Client: My target is TFIIB zinc-binding, possibly just one domain of it, with this sequence: MSDIRLVNVVPIVNGWNDAAKKNLEEAKTLMASGNHLDYNKGVVKESVAKLVSGFADDLMKAPAVDPESRRPVSHWVLQRSVAYCERCRKGYRITNGGANVLTFSYCPNCGAKMEDNNA

The starting minibinder has 91 residues: NEALGRAAARVLQRREVRRLGTRYLRILLAADDDEDEEEEERARRELIRVGARALRREGASREEAVDVVEMFAENLYEFAREQRRRARRRR

A model of the two together, with the target as the first chain:
Amino acid sequence: MSDIRLVNVVPIVNGWNDAAKKNLEEAKTLMASGNHLDYNKGVVKESVAKLVSGFADDLMKAPAVDPESRRPVSHWVLQRSVAYCERCRKGYRITNGGANVLTFSYCPNCGAKMEDNNA
Amino acid sequence: NEALGRAAARVLQRREVRRLGTRYLRILLAADDDEDEEEEERARRELIRVGARALRREGASREEAVDVVEMFAENLYEFAREQRRRARRRR
Repeated sequence: MSDIRLVNVVPIVNGWNDAAKKNLEEAKTLMASGNHLDYNKGVVKESVAKLVSGFADDLMKAPAVDPESRRPVSHWVLQRSVAYCERCRKGYRITNGGANVLTFSYCPNCGAKMEDNNA
Repeated sequence: NEALGRAAARVLQRREVRRLGTRYLRILLAADDDEDEEEEERARRELIRVGARALRREGASREEAVDVVEMFAENLYEFAREQRRRARRRR
């Protein structure tokens, strides 16, 4: 599969950090054994855990794909007493004293971000 | 030998070695197909070459130095393999 996929990395990062914690616990056991070969294995496991934790931190710092940045953009089009979303063409009567879709940040029908024509 | 363990702790935390280890790990974790095998092998060899050279500068024999960094690389490989298995089960 060569398609680009967007994923929530938090469960992945949590799994990596859990594995790093497990490696650290194993390292403590190996380094406490009194055997120099086990000590060297423990040092390696500890180093792996630190590297994995650092990689997890770096992944969390990478520029995220903001789902909001992929949200379609539209604007309201007024025709008499009806406001239409330019993108999906859904219309809403504008009412006095209550909800007015012109003040909405998002189209209630298609979810597009509603912006001013001069924005 | 405790001296080897202490040297390994220092060397495996050096920026140069950590960067190569992270590069290897990134390739291993990103490998959803087998076409990256050559890049993976190059990254592993470079990690071992640079890490072992650093350990030899700390006084380790050639064999000791290679063994430690090969163990480090193998542990990175096994970690990534386990994470790929987990990812397959989630499909």

Where do they meet?

Consultant: On a helical, largely hydrophobic face of the target. The binder's helix 1 lies by target Asn40, Val44 and Ser47, its helix 2 covers Leu51 and Phe55, and its helix 4 runs from Lys41 past Val48 to Trp16. All structures and binding outcomes here are predicted from modelled complexes, not measured. Each step mutates the binder and is compared with the baseline, the best design so far.

Client: What happens with p.Gln13Ile, p.Thr22Ser and p.Arg26Asn?

Consultant: Predicted binding is reduced. The binder's Gln13 hydrogen-bonds to target Ser47, which an isoleucine side chain cannot do. Its Ser22 and Asn26 still meet target Phe55, but its Phe72 leaves target Leu51. The missing hydrogen bond may matter, though the mutations' effects cannot be separated.

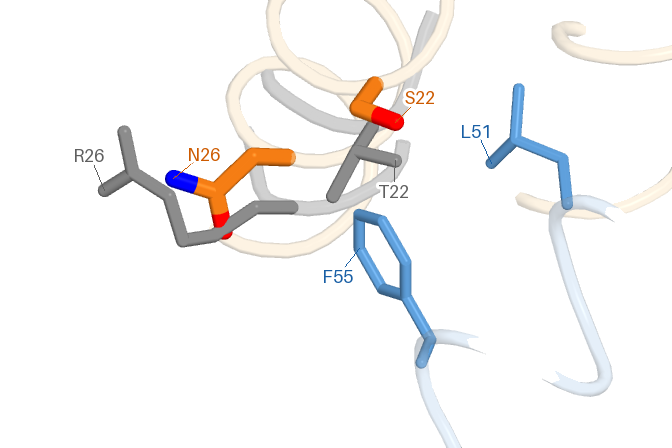
Binder mutations p.Thr22Ser and p.Arg26Asn near target Leu51 and Phe55, with old side chains gray, new ones orange and target residues blue. Here and below, any dashes link polar atoms that lie close in one sampled model; the description keeps to bonds found in a majority of the models.

Client: And p.Arg91Gln?

Consultant: Predicted binding is essentially unchanged, so the baseline stays. Neither side chain holds a steady contact from this last position of the binder. Its Phe72 again leaves target Leu51, so that contact appears dispensable.

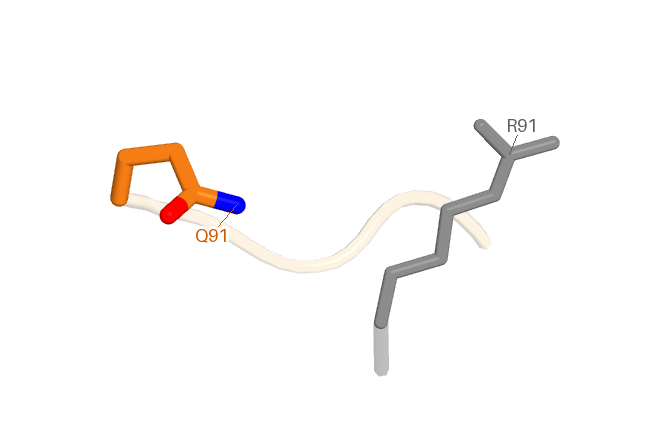
Binder mutation p.Arg91Gln, with the old binder laid onto the new pose and no target residue close enough to draw.

Client: How about p.Leu76Ile?

Consultant: The modelled interaction is about as strong as before. Both isomers rest against target Val48 from the binder's helix 4, suggesting that this hydrophobic spot accepts either branching pattern. The mutation is not kept.

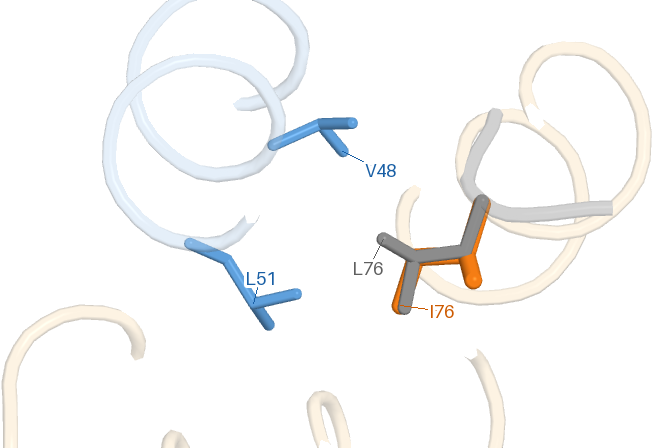
Binder mutation p.Leu76Ile beside target Val48 and Leu51.

Client: What of p.Ala9Val, p.Phe72Tyr and p.Arg91Phe?

Consultant: The modelled interface deteriorates. The binder's Val9 gains packing against target Val43, while position 91 stays free. Its Tyr72 keeps target Val44, Ser47 and Val48 but gives up Leu51, which binder Leu76 picks up. Binder Leu25 also loses target Phe55. That could be costly, but no single cause stands out.

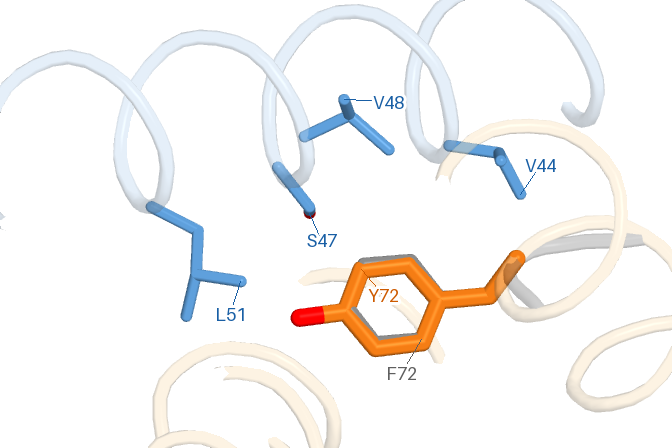
Binder mutation p.Phe72Tyr with target Val44, Ser47, Val48 and Leu51, the old binder laid onto the new pose.

Client: Next come p.Gln13Val, p.Leu25Gln and p.Arg26Pro.

Consultant: They bring a large predicted loss, and the binder cannot be placed reliably, so the new contacts are unknown. Valine cannot hydrogen-bond to target Ser47 as binder Gln13 does. Glutamine puts a polar group where binder Leu25 covers target Leu51 and Phe55, and proline may distort helix 2. Any of these could contribute.

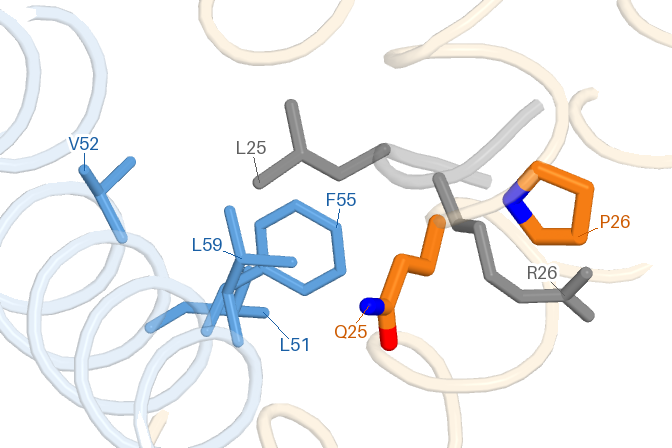
Binder mutations p.Leu25Gln and p.Arg26Pro near target Leu51, Val52, Phe55 and Leu59, the variant laid onto the earlier design's pose.

Client: What do p.Leu29Phe, p.Glu41Arg and p.Leu76Ile do?

Consultant: They leave predicted affinity about where it is. The binder's Phe29 meets target Trp16 and Phe55 as leucine does, and its charge reversal in helix 3 involves no lasting target contact. Its Ile76 adds target Leu51 as its Leu25 and Phe72 release it, which looks like an even trade.

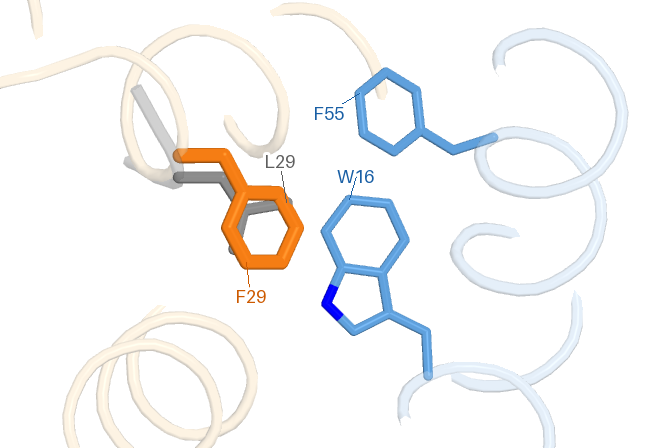
Binder mutation p.Leu29Phe beside target Trp16 and Phe55.

Client: And p.Arg18Leu alone?

Consultant: It is expected to reduce affinity. Either side chain only grazes target Leu51 from the binder's helix 2, and binder Leu76 even gains contact with that residue. The contacts do not explain this loss.

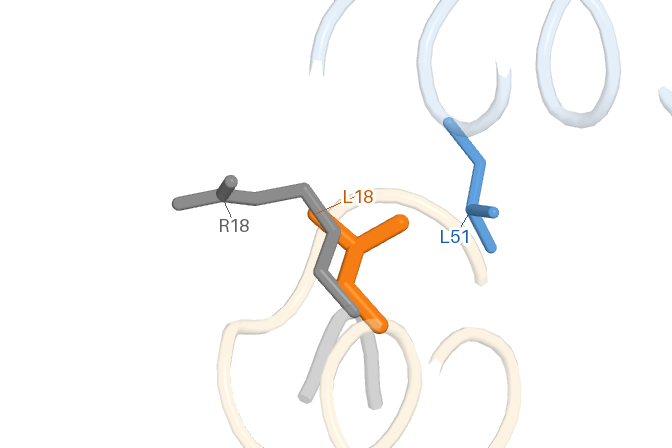
Binder mutation p.Arg18Leu near target Leu51.

Client: How do p.Leu12Ile, p.Phe79Tyr and p.Arg91Asp fare?

Consultant: The modelled interaction gets much weaker, and no trustworthy arrangement emerges. In the baseline, binder Leu12 sits against target Val44 and Ser47, and binder Phe79 against target Trp16, Ala19 and Val52. Different branching at the first or an added hydroxyl at the second might disturb the fit. Position 91, away from the interface, is a less likely cause.

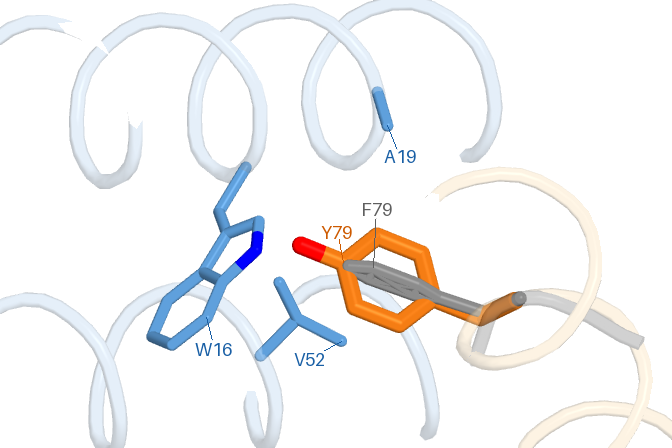
Binder mutation p.Phe79Tyr with target Trp16, Ala19 and Val52, the variant laid onto the earlier design's pose.

Client: What about p.Glu2His, p.Leu29Trp and p.Leu76Ile?

Consultant: Predicted binding is improved, and all three enter the baseline. Where binder Glu2 has no steady partner, histidine lies against the rings of target His36 and Tyr39. The binder's larger Trp29 keeps target Trp16 and trades Phe55 for Ile12, while its Ile76 shifts from target Val48 to Leu51. Binder Ala9 gains target Val43, and binder Thr22 loses Phe55. Broader ring packing plausibly helps, but neither new ring is tested alone.

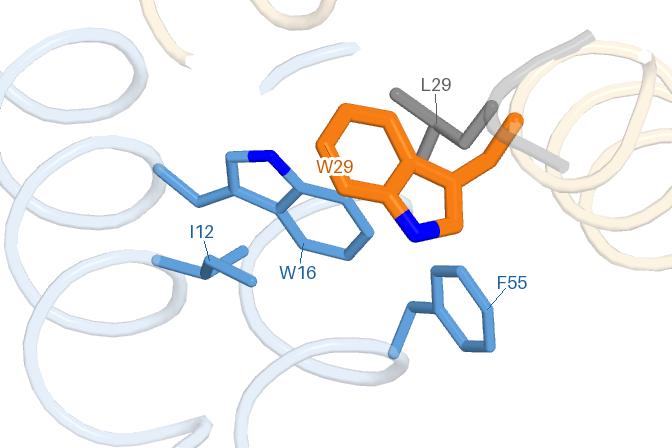
Binder mutation p.Leu29Trp with target Ile12, Trp16 and Phe55.

Client: From there, what do p.Leu4Tyr, p.Leu25Ala and p.Arg26Leu give?

Consultant: Predicted binding is sharply reduced. The binder's Leu25 spans target Leu51, Val52 and Phe55, whereas alanine reaches only Trp16. Binder Tyr4 merely brushes target Asn40, and binder Leu26 keeps target Phe55. Uncovering that hydrophobic patch is the likeliest cause, though this is an inference from combined mutations.

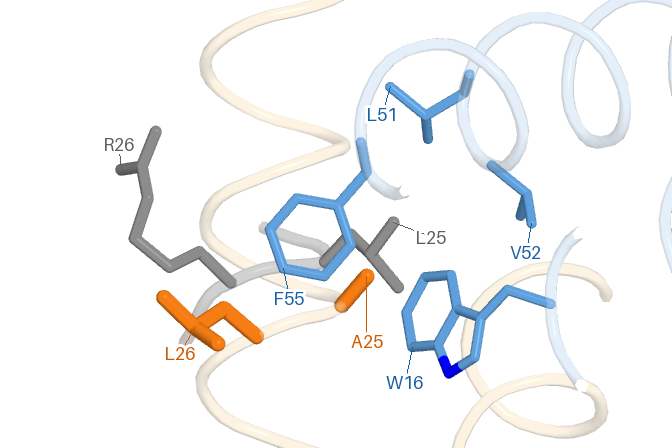
Binder mutations p.Leu25Ala and p.Arg26Leu with target Trp16, Leu51, Val52 and Phe55.

Client: And p.Asn1Ser, p.Gly21Asp and p.Phe72Tyr?

Consultant: The modelled interface holds roughly level. Binder position 1 still skims target His36, and binder Asp21 meets target Leu51 as Tyr72 lets go of it. Binder Arg6 gains target Tyr39, while binder Leu12 and Leu25 lose target Val44 and Val52, respectively. Tyrosine at 72 thus seems tolerable here, which cautions against blaming it for the earlier loss.

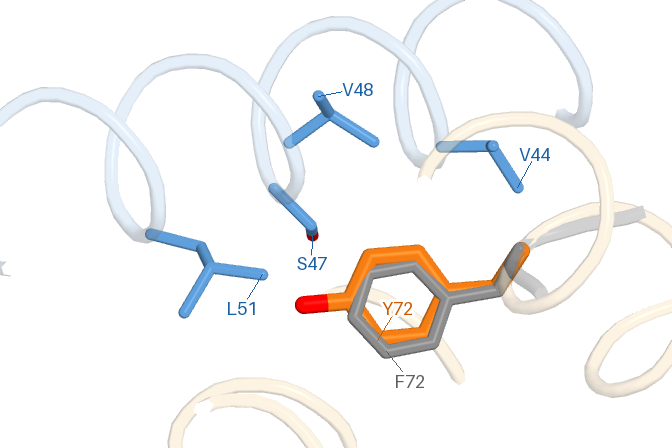
Binder mutation p.Phe72Tyr with target Val44, Ser47, Val48 and Leu51.

Client: What does p.Val68Ile do?

Consultant: It makes no clear difference to predicted binding, and the baseline stands. In the binder's helix 4, valine hardly reaches target Val44, while the longer isoleucine rests on target Asn40. A hydrocarbon against that polar residue may offer little.

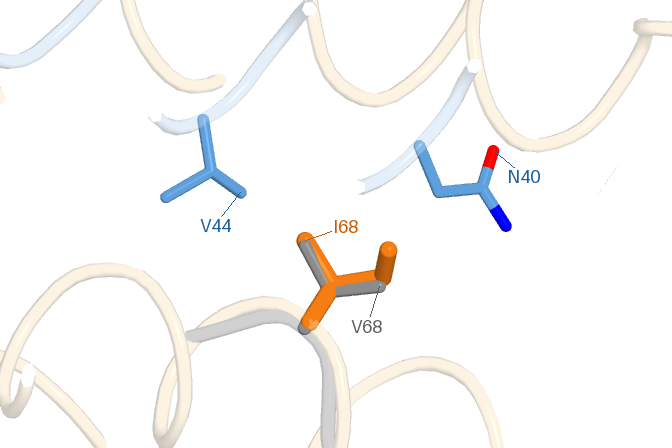
Binder mutation p.Val68Ile near target Asn40 and Val44.

Client: How about p.Leu4Tyr, p.Leu12Ser and p.Met71Asp?

Consultant: The modelled interface deteriorates severely. The binder's Ser12 keeps target Ser47 but loses Val44. Its Asp71 retains only Val44, where methionine also covers target Asn40 and Lys41. New packing of binder Tyr4 on target Asn40, and of binder Asn75 and Ile76 on target Val48, does not compensate. Short polar side chains probably make poor neighbours for the hydrophobic Val44.

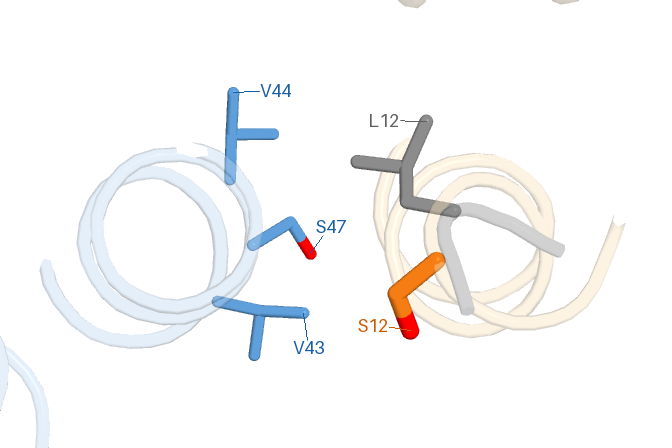
Binder mutation p.Leu12Ser with target Val43, Val44 and Ser47.

Client: Now p.Asn1Arg, p.Phe72Leu and p.Phe79Leu?

Consultant: Predicted affinity is effectively unchanged, so they are not kept. The binder's Arg1 only skims target His36, and its Leu72 shrinks back to target Val44 alone. Its Leu79 preserves the contacts with target Trp16, Ala19 and Val52, and its Leu25 gains Trp16. Neither helix 4 position seems to need a ring.

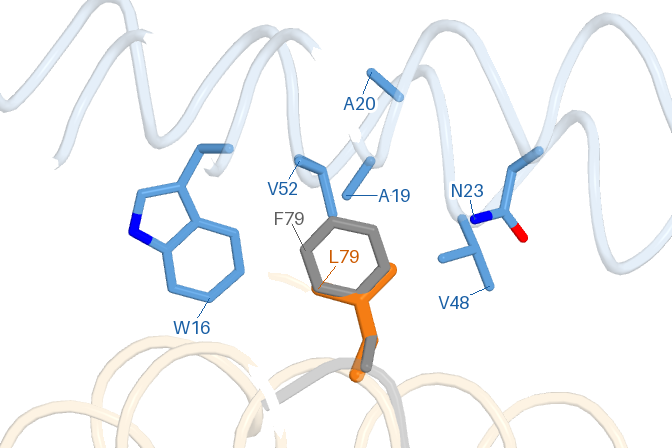
Binder mutation p.Phe79Leu with target Trp16, Ala19, Ala20, Asn23, Val48 and Val52.

Client: What of p.Asn1His, p.Arg18Lys and p.Trp29Phe?

Consultant: There is no real predicted gain or loss. Binder His1 and Lys18 stay at the fringes of target His36 and Leu51. Binder Phe29 keeps target Trp16 and swaps Ile12 for Phe55, which binder Thr22 also regains. Either ring appears to serve at 29, and the baseline retains tryptophan.

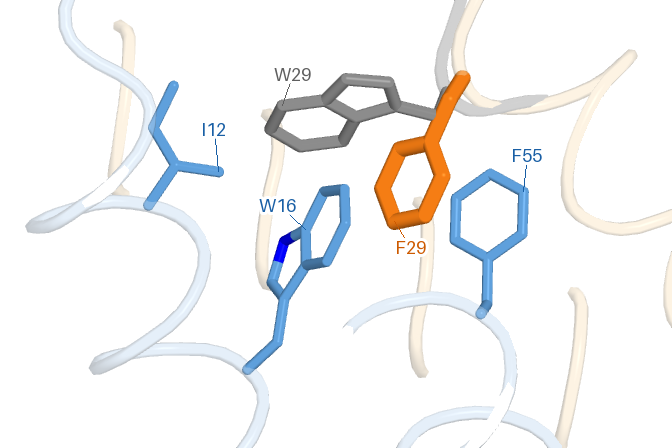
Binder mutation p.Trp29Phe with target Ile12, Trp16 and Phe55.

Client: And p.Phe79Val?

Consultant: This mutation is expected to enhance affinity, and it joins the baseline. The binder's Val79 keeps target Trp16 but relinquishes Ala19 and Val52. Binder Asn75 moves from target Val44 to Val48 and hydrogen-bonds to target Asn23, and binder Leu25 gains Trp16, although contacts with target Val43 and Lys41 lapse. The smaller side chain may let helix 4 settle more favorably. That would fit leucine, which keeps phenylalanine's contacts, bringing no predicted gain in its combination.

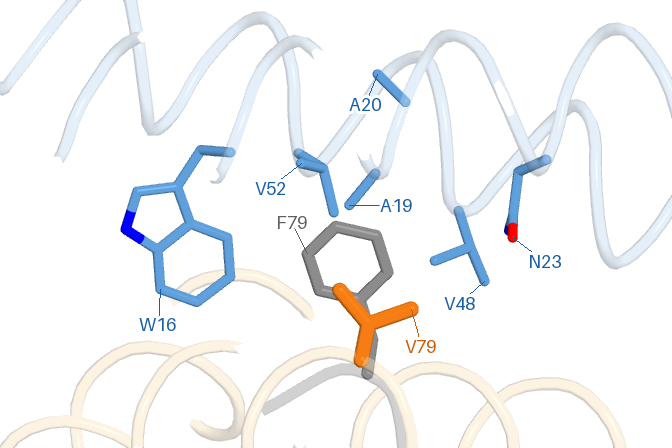
Binder mutation p.Phe79Val with target Trp16, Ala19, Ala20, Asn23, Val48 and Val52.

Client: What happens with p.Arg6Trp?

Consultant: The modelled interaction stays much the same, as does the baseline. From the binder's helix 1, tryptophan lies against target Tyr39, which arginine scarcely reaches. The contacts leave open why that extra packing adds so little.

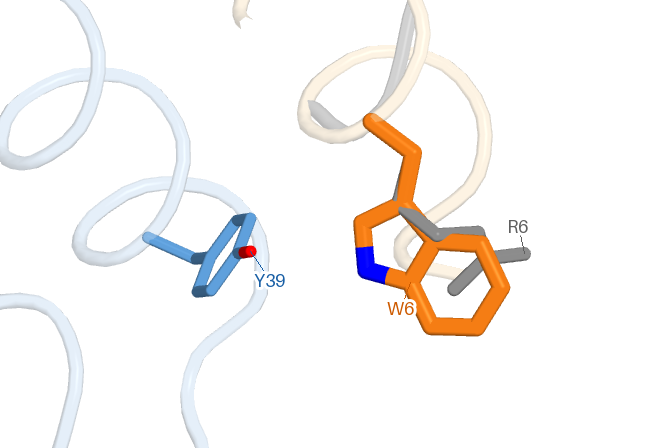
Binder mutation p.Arg6Trp beside target Tyr39.

Client: And p.Ala8Leu, p.Gln13Arg and p.Gly21Leu?

Consultant: The modelled interaction gets weaker. Binder Leu8 and Leu21 gain target Ser47 and Leu51, while binder Arg13 loses glutamine's faint contact with target Lys50. Other packing appears at target Val43 and Lys41, but binder His2 leaves target His36, Leu12 leaves Val44, and Gly5 loses its backbone hydrogen bond to target Asn40. The added bulk may push helix 1 out of position.

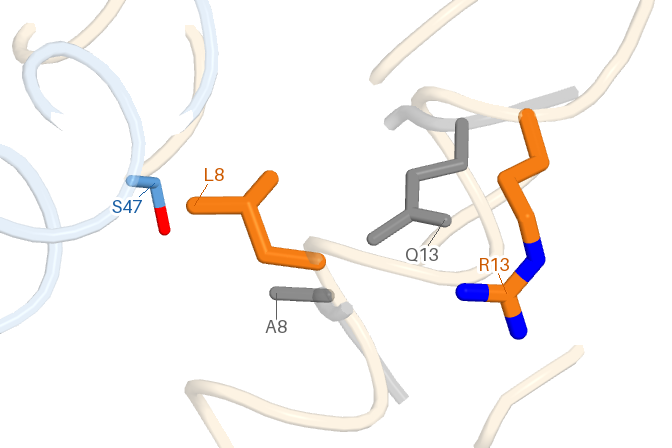
Binder mutations p.Ala8Leu and p.Gln13Arg near target Ser47, the old binder laid onto the new pose.

Client: Which design comes out best?

Consultant: The one carrying p.Glu2His, p.Leu29Trp, p.Leu76Ile and p.Phe79Val. Its predicted binding is greatly improved over the start, and its interface is modelled with confidence: NHALGRAAARVLQRREVRRLGTRYLRILWAADDDEDEEEEERARRELIRVGARALRREGASREEAVDVVEMFAENIYEVAREQRRRARRRR

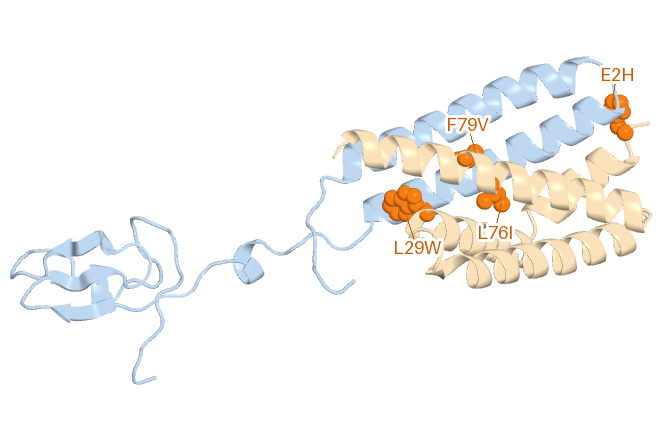
The final complex, with the target pale blue, the binder pale orange and side chains that differ from the start as orange spheres.

Client: So what does this target want from a binder?

Consultant: The predictions favor hydrophobic cover, sized to fit, over target Trp16, Val44, Val48, Leu51 and Phe55. On the binder, that means leucine at 12 and 25, methionine at 71, an aromatic ring at 29, leucine or isoleucine at 76 and the small valine at 79. Position 72 accepts several large side chains.

Around that core, the best model has binder His2 against target His36 and Tyr39, and binder Arg26 and Arg90 against target Phe55 and Pro11. Binder Gly5, Asn75 and Gln83 hydrogen-bond to target Asn40, Asn23 and the Gly15–Trp16 backbone, respectively, and binder Arg86 forms a salt bridge with target Asp18.

The predictions argue against leucine at binder position 18. Judging from combined mutations, they also disfavor small or polar replacements at 12, 25 and 71, proline in helix 2, and added bulk at 8 and 21 together. Extra packing at the rim, as at 6 or 68, is not expected to help on its own.